# Side-chain replacements in a minibinder against a thioredoxin-like protein

The target is a thioredoxin-like protein from Lipomycetaceae.

Target sequence: MFSAFNSARSVVTLFHSPTSSASRQALQLLKKHIEGSKQKYFDLDVTEGPPTKDQLKTILNYTGEQKVSTIVPGAASLSEAALILENGGANKLLHPIVVDWVNGKAVLGDDVNGLKTLVQNLEK

Starting binder sequence: LDEDIDKLHRLVMAAYILLTKAEGINSPEIGEQMEGLVSGLEEAHAMLAAMATTEEQKRKLREIRRLLRENRRMLRAHQAMN

Predicted starting complex, target first:
């Protein structure tokens, strides 16, 4: 249907915490993939801030609504999660979270195999 | 039709992310590229909105329209700076 979308490149966001070793590993893997092989396959957005409410809603659409308490500990709903993040900032978010917005995939926490699979799908 | 709506939502989110990354970057070339993308997504939205029949489809397309308006707003702000 959308054959005229002229970029085949995915857009990937890493919600990063510099103090998390799993998050640092995720960053290194993503950077290595851009620099060492095929930078033209995706755009990498690295942020230490929390997702916006629209971003959080979309992440939950990808993972399932039941993951809200995993992504934002203490939250039972999207609205509650958004409020917790607004009040407490990125410290309240699970790190790392890696989202491929074009392919509709999200990898949560230290799921190294999930991250490798996500990155492999970016190469076509 | 449902797959097309979901794909449009993903592409609109991707454009939203790219526009937030471009915030503060003074580049007419980026503005021109994003104008083409946003215009194409708006056209695709209009086509799918004309085909929607279920309330769930219409609800998803209203959400996409809201995100597209935000995309257009951010793009307008970028273009005004350049």
């Amino acid at each position: 249907m959308f054959s005229a979308f002229n970029s085949a490149r995915s857009v990937v966001t890493l919600f990063h915490s510099p103090t998390s070793s799993a998050s640092r590993q995720a960053l290194q893997l993503l950077k290595k993939h851009i620099e060492g092989s095929k930078q033209k396959y995706f755009d990498l957005d690295v942020t230490e801030g929390p997702p916006t409410k629209d971003q959080l809603k979309t992440i939950l659409n990808y993972t399932g609504e039941q993951k809200v308490s995993t992504i934002v500990p203490g939250a039972a709903s999207l609205s509650e999660a958004a409020l917790i993040l607004e009040n407490g900032g990125a410290n309240k978010l699970l790190h790392p979270i890696v989202v491929d917005w074009v392919n509709g995939k999200a990898v949560l926490g230290d799921d190294v195999n999930g991250l490798k699979t996500l990155v492999q799908n970016l190469e076509k | 039709l449902d797959e097309d709506i979901d794909k449009l939502h993903r592409l609109v989110m991707a454009a939203y992310i790219l526009l937030t990354k471009a915030e503060g970057i003074n580049s007419p070339e980026i503005g021109e590229q994003m104008e083409g993308l946003v215009s194409g997504l708006e056209e695709a939205h209009a086509m799918l909105a004309a085909m929607a029949t279920t309330e769930e489809q219409k609800r998803k397309l209203r959400e996409i329209r809201r995100l597209l308006r935000e995309n257009r707003r951010m793009l307008r702000a970028h273009q005004a700076m350049n």

However plausible they seem, the structures and binding effects described here are computed predictions, not measurements.

## Lys7Ile and Lys21Phe

With the starting binder as the reference, what happens when two helix 1 lysines become hydrophobic?

Result: The mutant is far less likely to bind, by the model, and cannot be placed reliably. In the reference, Lys7 only grazes target Phe2, whereas Lys21 hydrogen-bonds to the backbone of target Leu44 and lies against Asp45. Losing that polar pairing may matter, but the replacements are not separated.

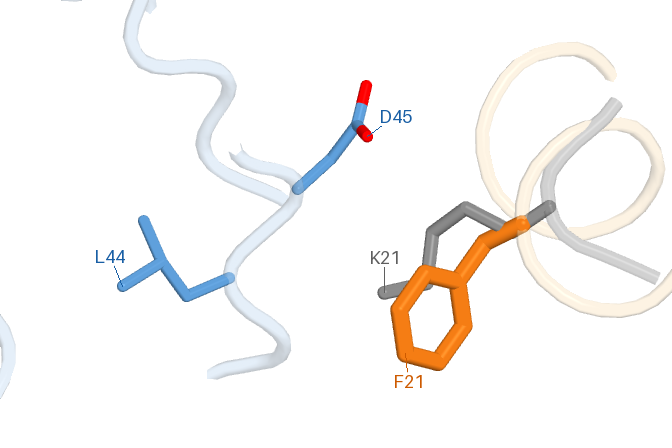
Lys21Phe near target Leu44 and Asp45, with the old side chain gray, the new one orange and target residues blue. These views use one predicted model apiece and draw its polar contacts as dashes; only those that persist from model to model count as bonds in the text.

## Leu11Glu and Leu18Phe

Can glutamate and phenylalanine stand in for two helix 1 leucines?

Result: The pair is predicted to be severely damaging, and no dependable complex emerges. Leu11 normally contacts target Phe5 and Val102, and Leu18 meets target Val11 and Asp43. Burying a charge between hydrophobic groups is plausibly costly, though either replacement could contribute.

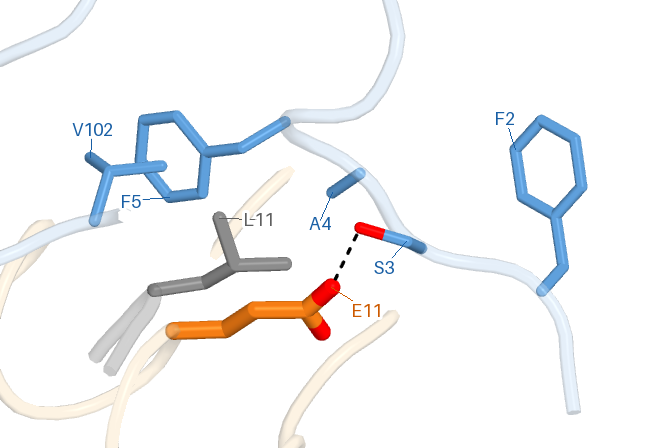
Leu11Glu near target Phe2, Phe5 and Val102.

## Ile17Lys

How does a positive charge fare at position 17 in helix 1?

Result: It is expected to reduce affinity sharply. Ile17 nestles among target Val11, Asp45, Gln55 and Trp101, while the mutant's placement is uncertain. Despite the nearby aspartate, this site probably suits a nonpolar side chain.

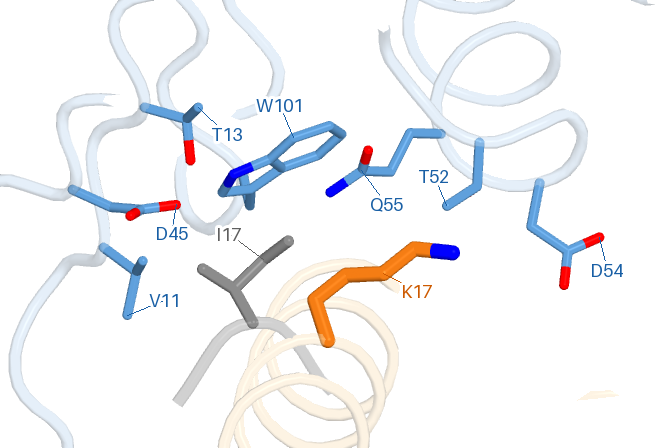
Ile17Lys near target Val11, Asp45, Gln55 and Trp101.

## Leu11Tyr

What does an aromatic ring do at position 11 in helix 1?

Result: The replacement is predicted to be tolerated, without benefit, so the reference stays. Like leucine, tyrosine contacts target Phe5 and Val102, suggesting room for a larger uncharged group.

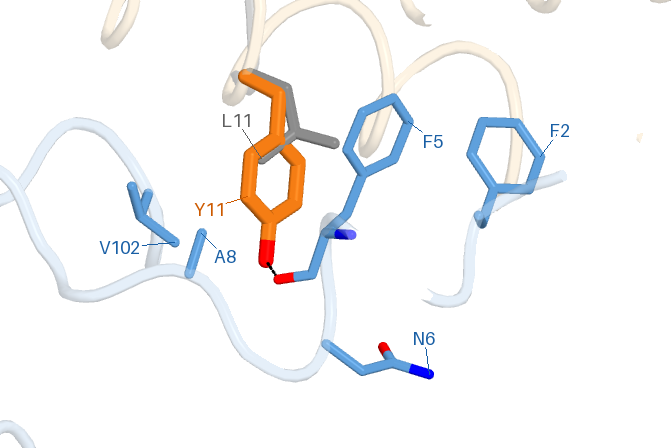
Leu11Tyr near target Phe5, Ala8 and Val102.

## Ile17Val

What follows from shortening the binder's Ile17 by one carbon?

Result: This is predicted to boost binding, and the mutant becomes the reference. Valine keeps the contacts with target Val11, Asp45 and Trp101 but loses Gln55, while binder Tyr16 gains a hydrogen bond to target Thr52. The smaller nonpolar group may let the helix settle more comfortably.

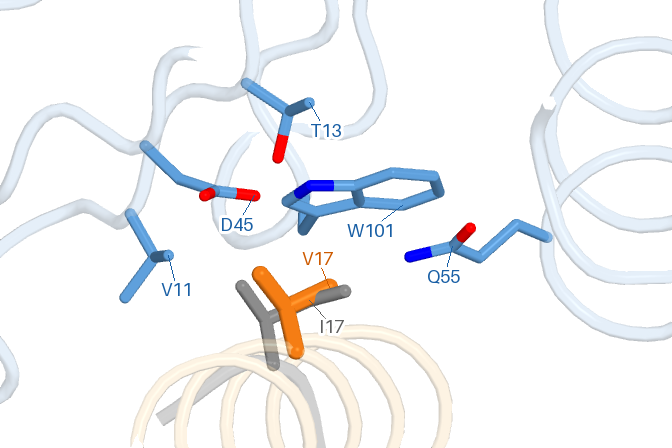
Ile17Val near target Val11, Asp45, Gln55 and Trp101.

## Arg10Leu

Can leucine take over from Arg10 in helix 1?

Result: The replacement is predicted to diminish binding greatly. Arginine rests against target Val102 and Asn103 and hydrogen-bonds to the Val102 backbone. Leucine touches target Tyr62 and Val102, but its side chain cannot donate that bond, which probably explains the loss.

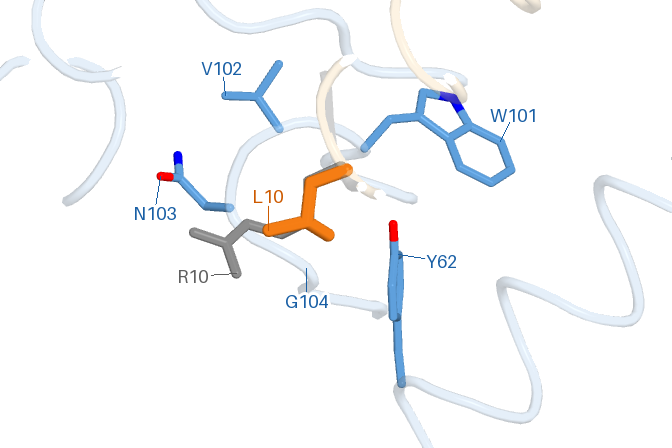
Arg10Leu near target Tyr62, Val102 and Asn103.

## Tyr16Asp and Thr20Arg

What comes of placing opposite charges one turn apart on helix 1?

Result: The pair is expected to enhance affinity greatly and is carried into the reference. Tyr16 hydrogen-bonds to target Thr52 and leans on Gln55, whereas Asp16 merely brushes Gln55. Thr20 has no stable contact, and Arg20 just reaches target Thr52. Elsewhere, binder His9 gains contact with target Thr58, and binder Met13 with target Asp54. An internal salt bridge might steady the helix, but neither replacement can be credited alone.

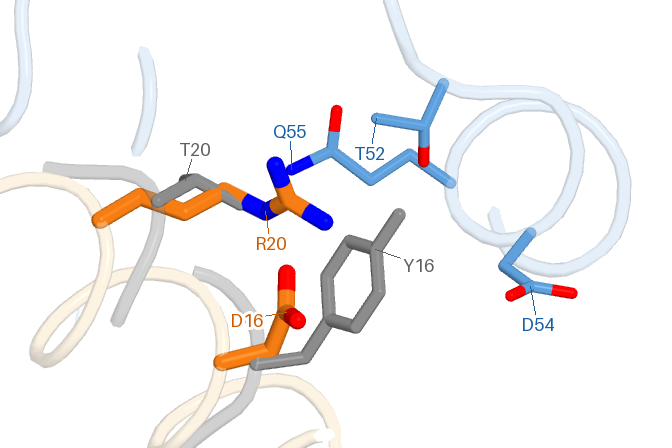
Tyr16Asp and Thr20Arg near target Thr52, Asp54 and Gln55.

## Glu55Ala

Does removing this charge from binder helix 3 matter?

Result: Predicted binding is essentially unchanged, and the reference stands. Neither glutamate nor alanine makes lasting contact with the target.

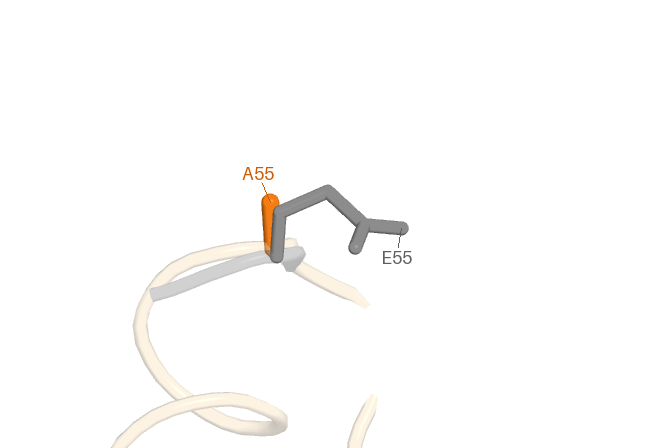
Glu55Ala, with no target residue close enough to draw.

## Lys7Ile and Arg66Ile

How do isoleucines compare with these basic residues in helices 1 and 3?

Result: The mutant is less likely to bind, by the model. Lys7 contacts target Phe5 and Arg66 forms a salt bridge with target Asp54, but neither isoleucine engages the target steadily. Binder Leu8 also loses Phe5. New contacts from binder Asp4, Arg10 and Leu41, to target Phe2, the Asn103 backbone and Phe5 respectively, apparently fail to compensate. The broken salt bridge is a plausible but unisolated cause.

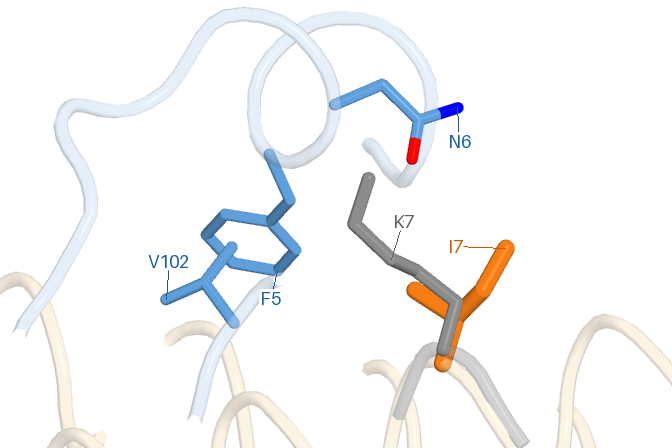
Lys7Ile near target Phe5, Asn6 and Val102.

## Gly40Ala

What does an added methyl group do in helix 2?

Result: It is predicted to be tolerated but is not kept. Glycine skims target Ala4, while alanine reaches target Phe5. Binder Lys7 loses its own Phe5 contact, so the changes may cancel.

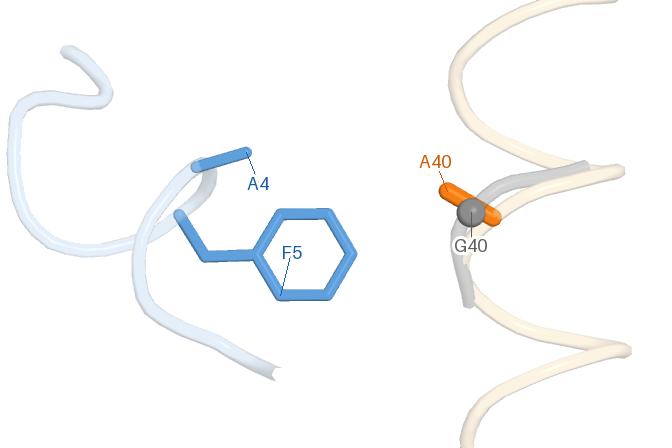
Gly40Ala near target Ala4 and Phe5.

## Arg10Val and Lys21Tyr

What if these two basic residues in helix 1 become uncharged?

Result: Together the replacements are expected to reduce affinity drastically, with no trustworthy bound arrangement. Arg10 and Lys21 hydrogen-bond to the target backbone at Val102 and Leu44, respectively. Given Arg10Leu, losing the arginine could be enough to explain this.

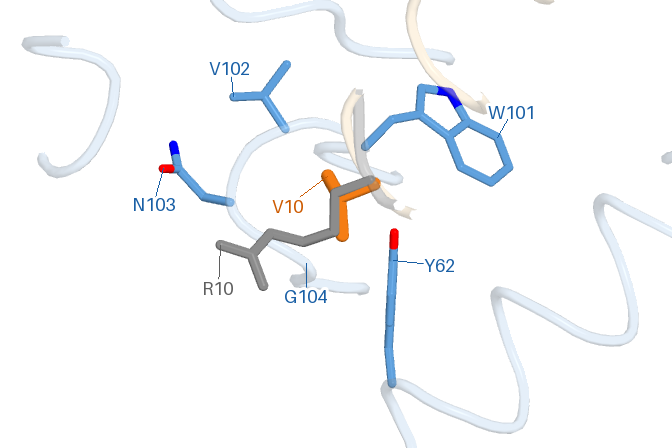
Arg10Val, laid onto the earlier design's pose, near target Tyr62, Val102 and Asn103.

## Leu11Trp and Ala44Trp

How does the interface respond to tryptophans in helices 1 and 2?

Result: The mutant is about equally likely to bind, by the model, and is not adopted. Trp11 retains target Phe5 and Val102 and adds Ala8; Trp44 retains target Phe2 and adds Met1 and Phe5. Binder Leu37 and Leu41 replace Lys7 and Leu8 against target Phe5, and binder Leu48 loses target Phe2. The bulk seems to rearrange packing without improving it.

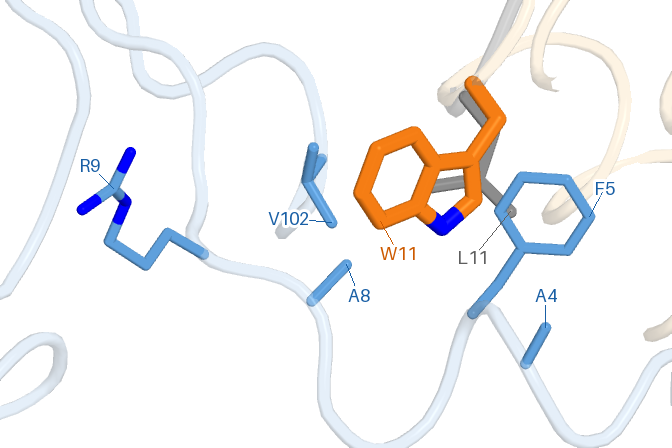
Leu11Trp near target Phe5, Ala8 and Val102.

## Leu18Phe

What does this helix 1 replacement do alone?

Result: It is predicted to be damaging. Both side chains meet target Val11 and Asp43, so the contacts do not explain why. The loss is milder than in the earlier pairing with Leu11Glu, hinting that glutamate adds harm, although the references differ.

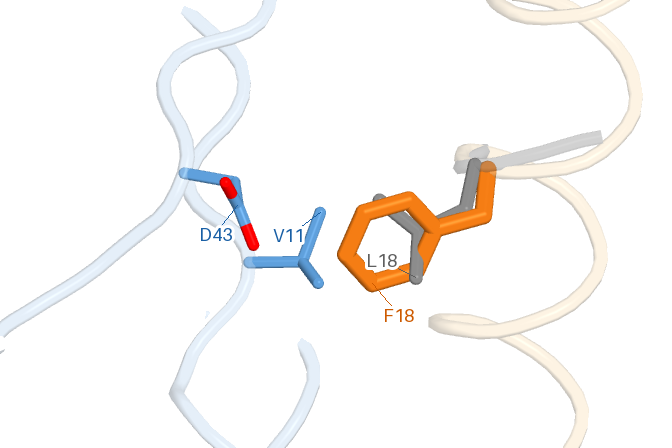
Leu18Phe near target Val11 and Asp43.

## Asn26Pro

What is the effect of proline in a binder loop?

Result: The replacement is predicted to be advantageous, and this mutant becomes the reference. Neither residue holds a target contact, and binder Lys21 loses its hydrogen bond to target Leu44. The contacts leave the gain unexplained, though proline may stiffen the loop.

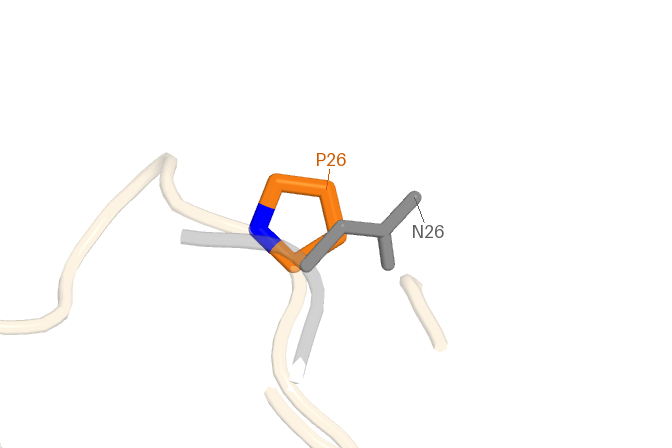
Asn26Pro, with no target residue close enough to draw.

## Met47Ile

Does a branched side chain change anything at position 47 in helix 2?

Result: Expected affinity stays about level, and methionine is retained. Both residues lie against target Phe2, which seems to accept either hydrophobic shape.

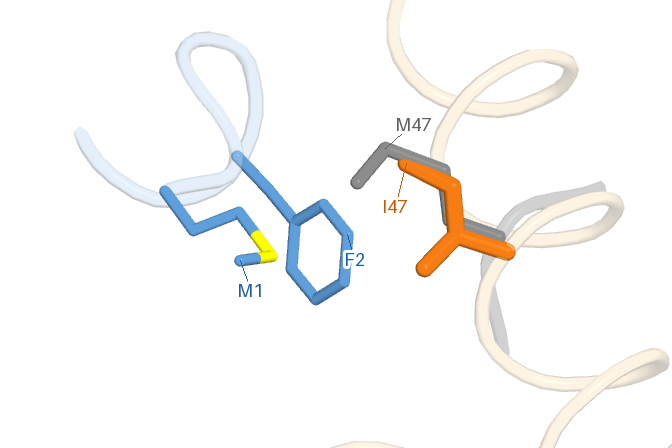
Met47Ile near target Met1 and Phe2.

## Arg10Val and Leu37Tyr

How does valine in helix 1 combine with tyrosine in helix 2?

Result: The combination is predicted to diminish binding markedly. Val10 still touches target Val102 but lacks arginine's backbone hydrogen bond and Asn103 contact. Tyr37 reaches target Phe5, where leucine only grazes Ala4. Binder Asp4, His9 and Met47 lose target Phe5, Thr58 and Phe2, respectively. Arginine's removal is again the likeliest cause, though tyrosine's share is unknown.

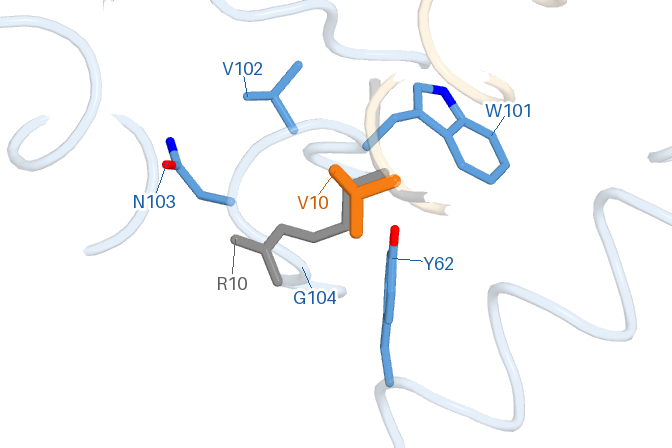
Arg10Val near target Tyr62, Val102 and Asn103.

## Met13Tyr

Can tyrosine fill the place of Met13 in helix 1?

Result: The mutant is much less likely to bind, by the model, and has no convincing docked position. Methionine fits among target Asp54, Gln55, Thr58 and Trp101, a space that may be too tight for a rigid ring.

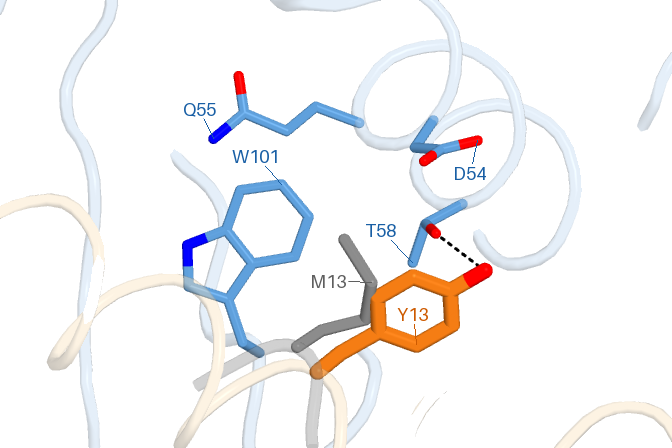
Met13Tyr near target Asp54, Gln55, Thr58 and Trp101.

## The overall design and the target's preferences

The best design carries Tyr16Asp, Ile17Val, Thr20Arg and Asn26Pro. By the model, it is far more likely to bind than the starting binder.

Final sequence: LDEDIDKLHRLVMAADVLLRKAEGIPSPEIGEQMEGLVSGLEEAHAMLAAMATTEEQKRKLREIRRLLRENRRMLRAHQAMN

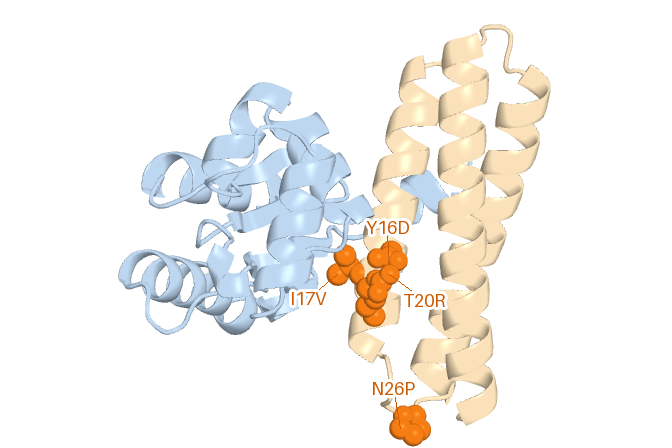
The final complex, with the target pale blue, the binder pale orange and side chains that differ from the start as orange spheres.

The predictions favor an interface carried by binder helix 1: arginine at 10 to bond with the target's Val102 backbone, flexible methionine at 13 and compact valine at 17 beside target Trp101, and leucine at 18 against target Val11. Binder position 11 accepts large uncharged side chains. Hydrophobic residues at 44, 47 and 48 in helix 2 cover target Phe2, while Glu63 and Arg66 in helix 3 pair with target Lys57 and Asp54. The binder's Asp16 and Arg20 together, and Pro26, are favored despite little or no direct contact.

The predictions argue against replacing binder Arg10 with a hydrophobic residue, or putting lysine at 17, tyrosine at 13 or phenylalanine at 18. Glutamate at 11, aromatics at 21 and isoleucine at 7 or 66 also look risky, although each appears only alongside another replacement.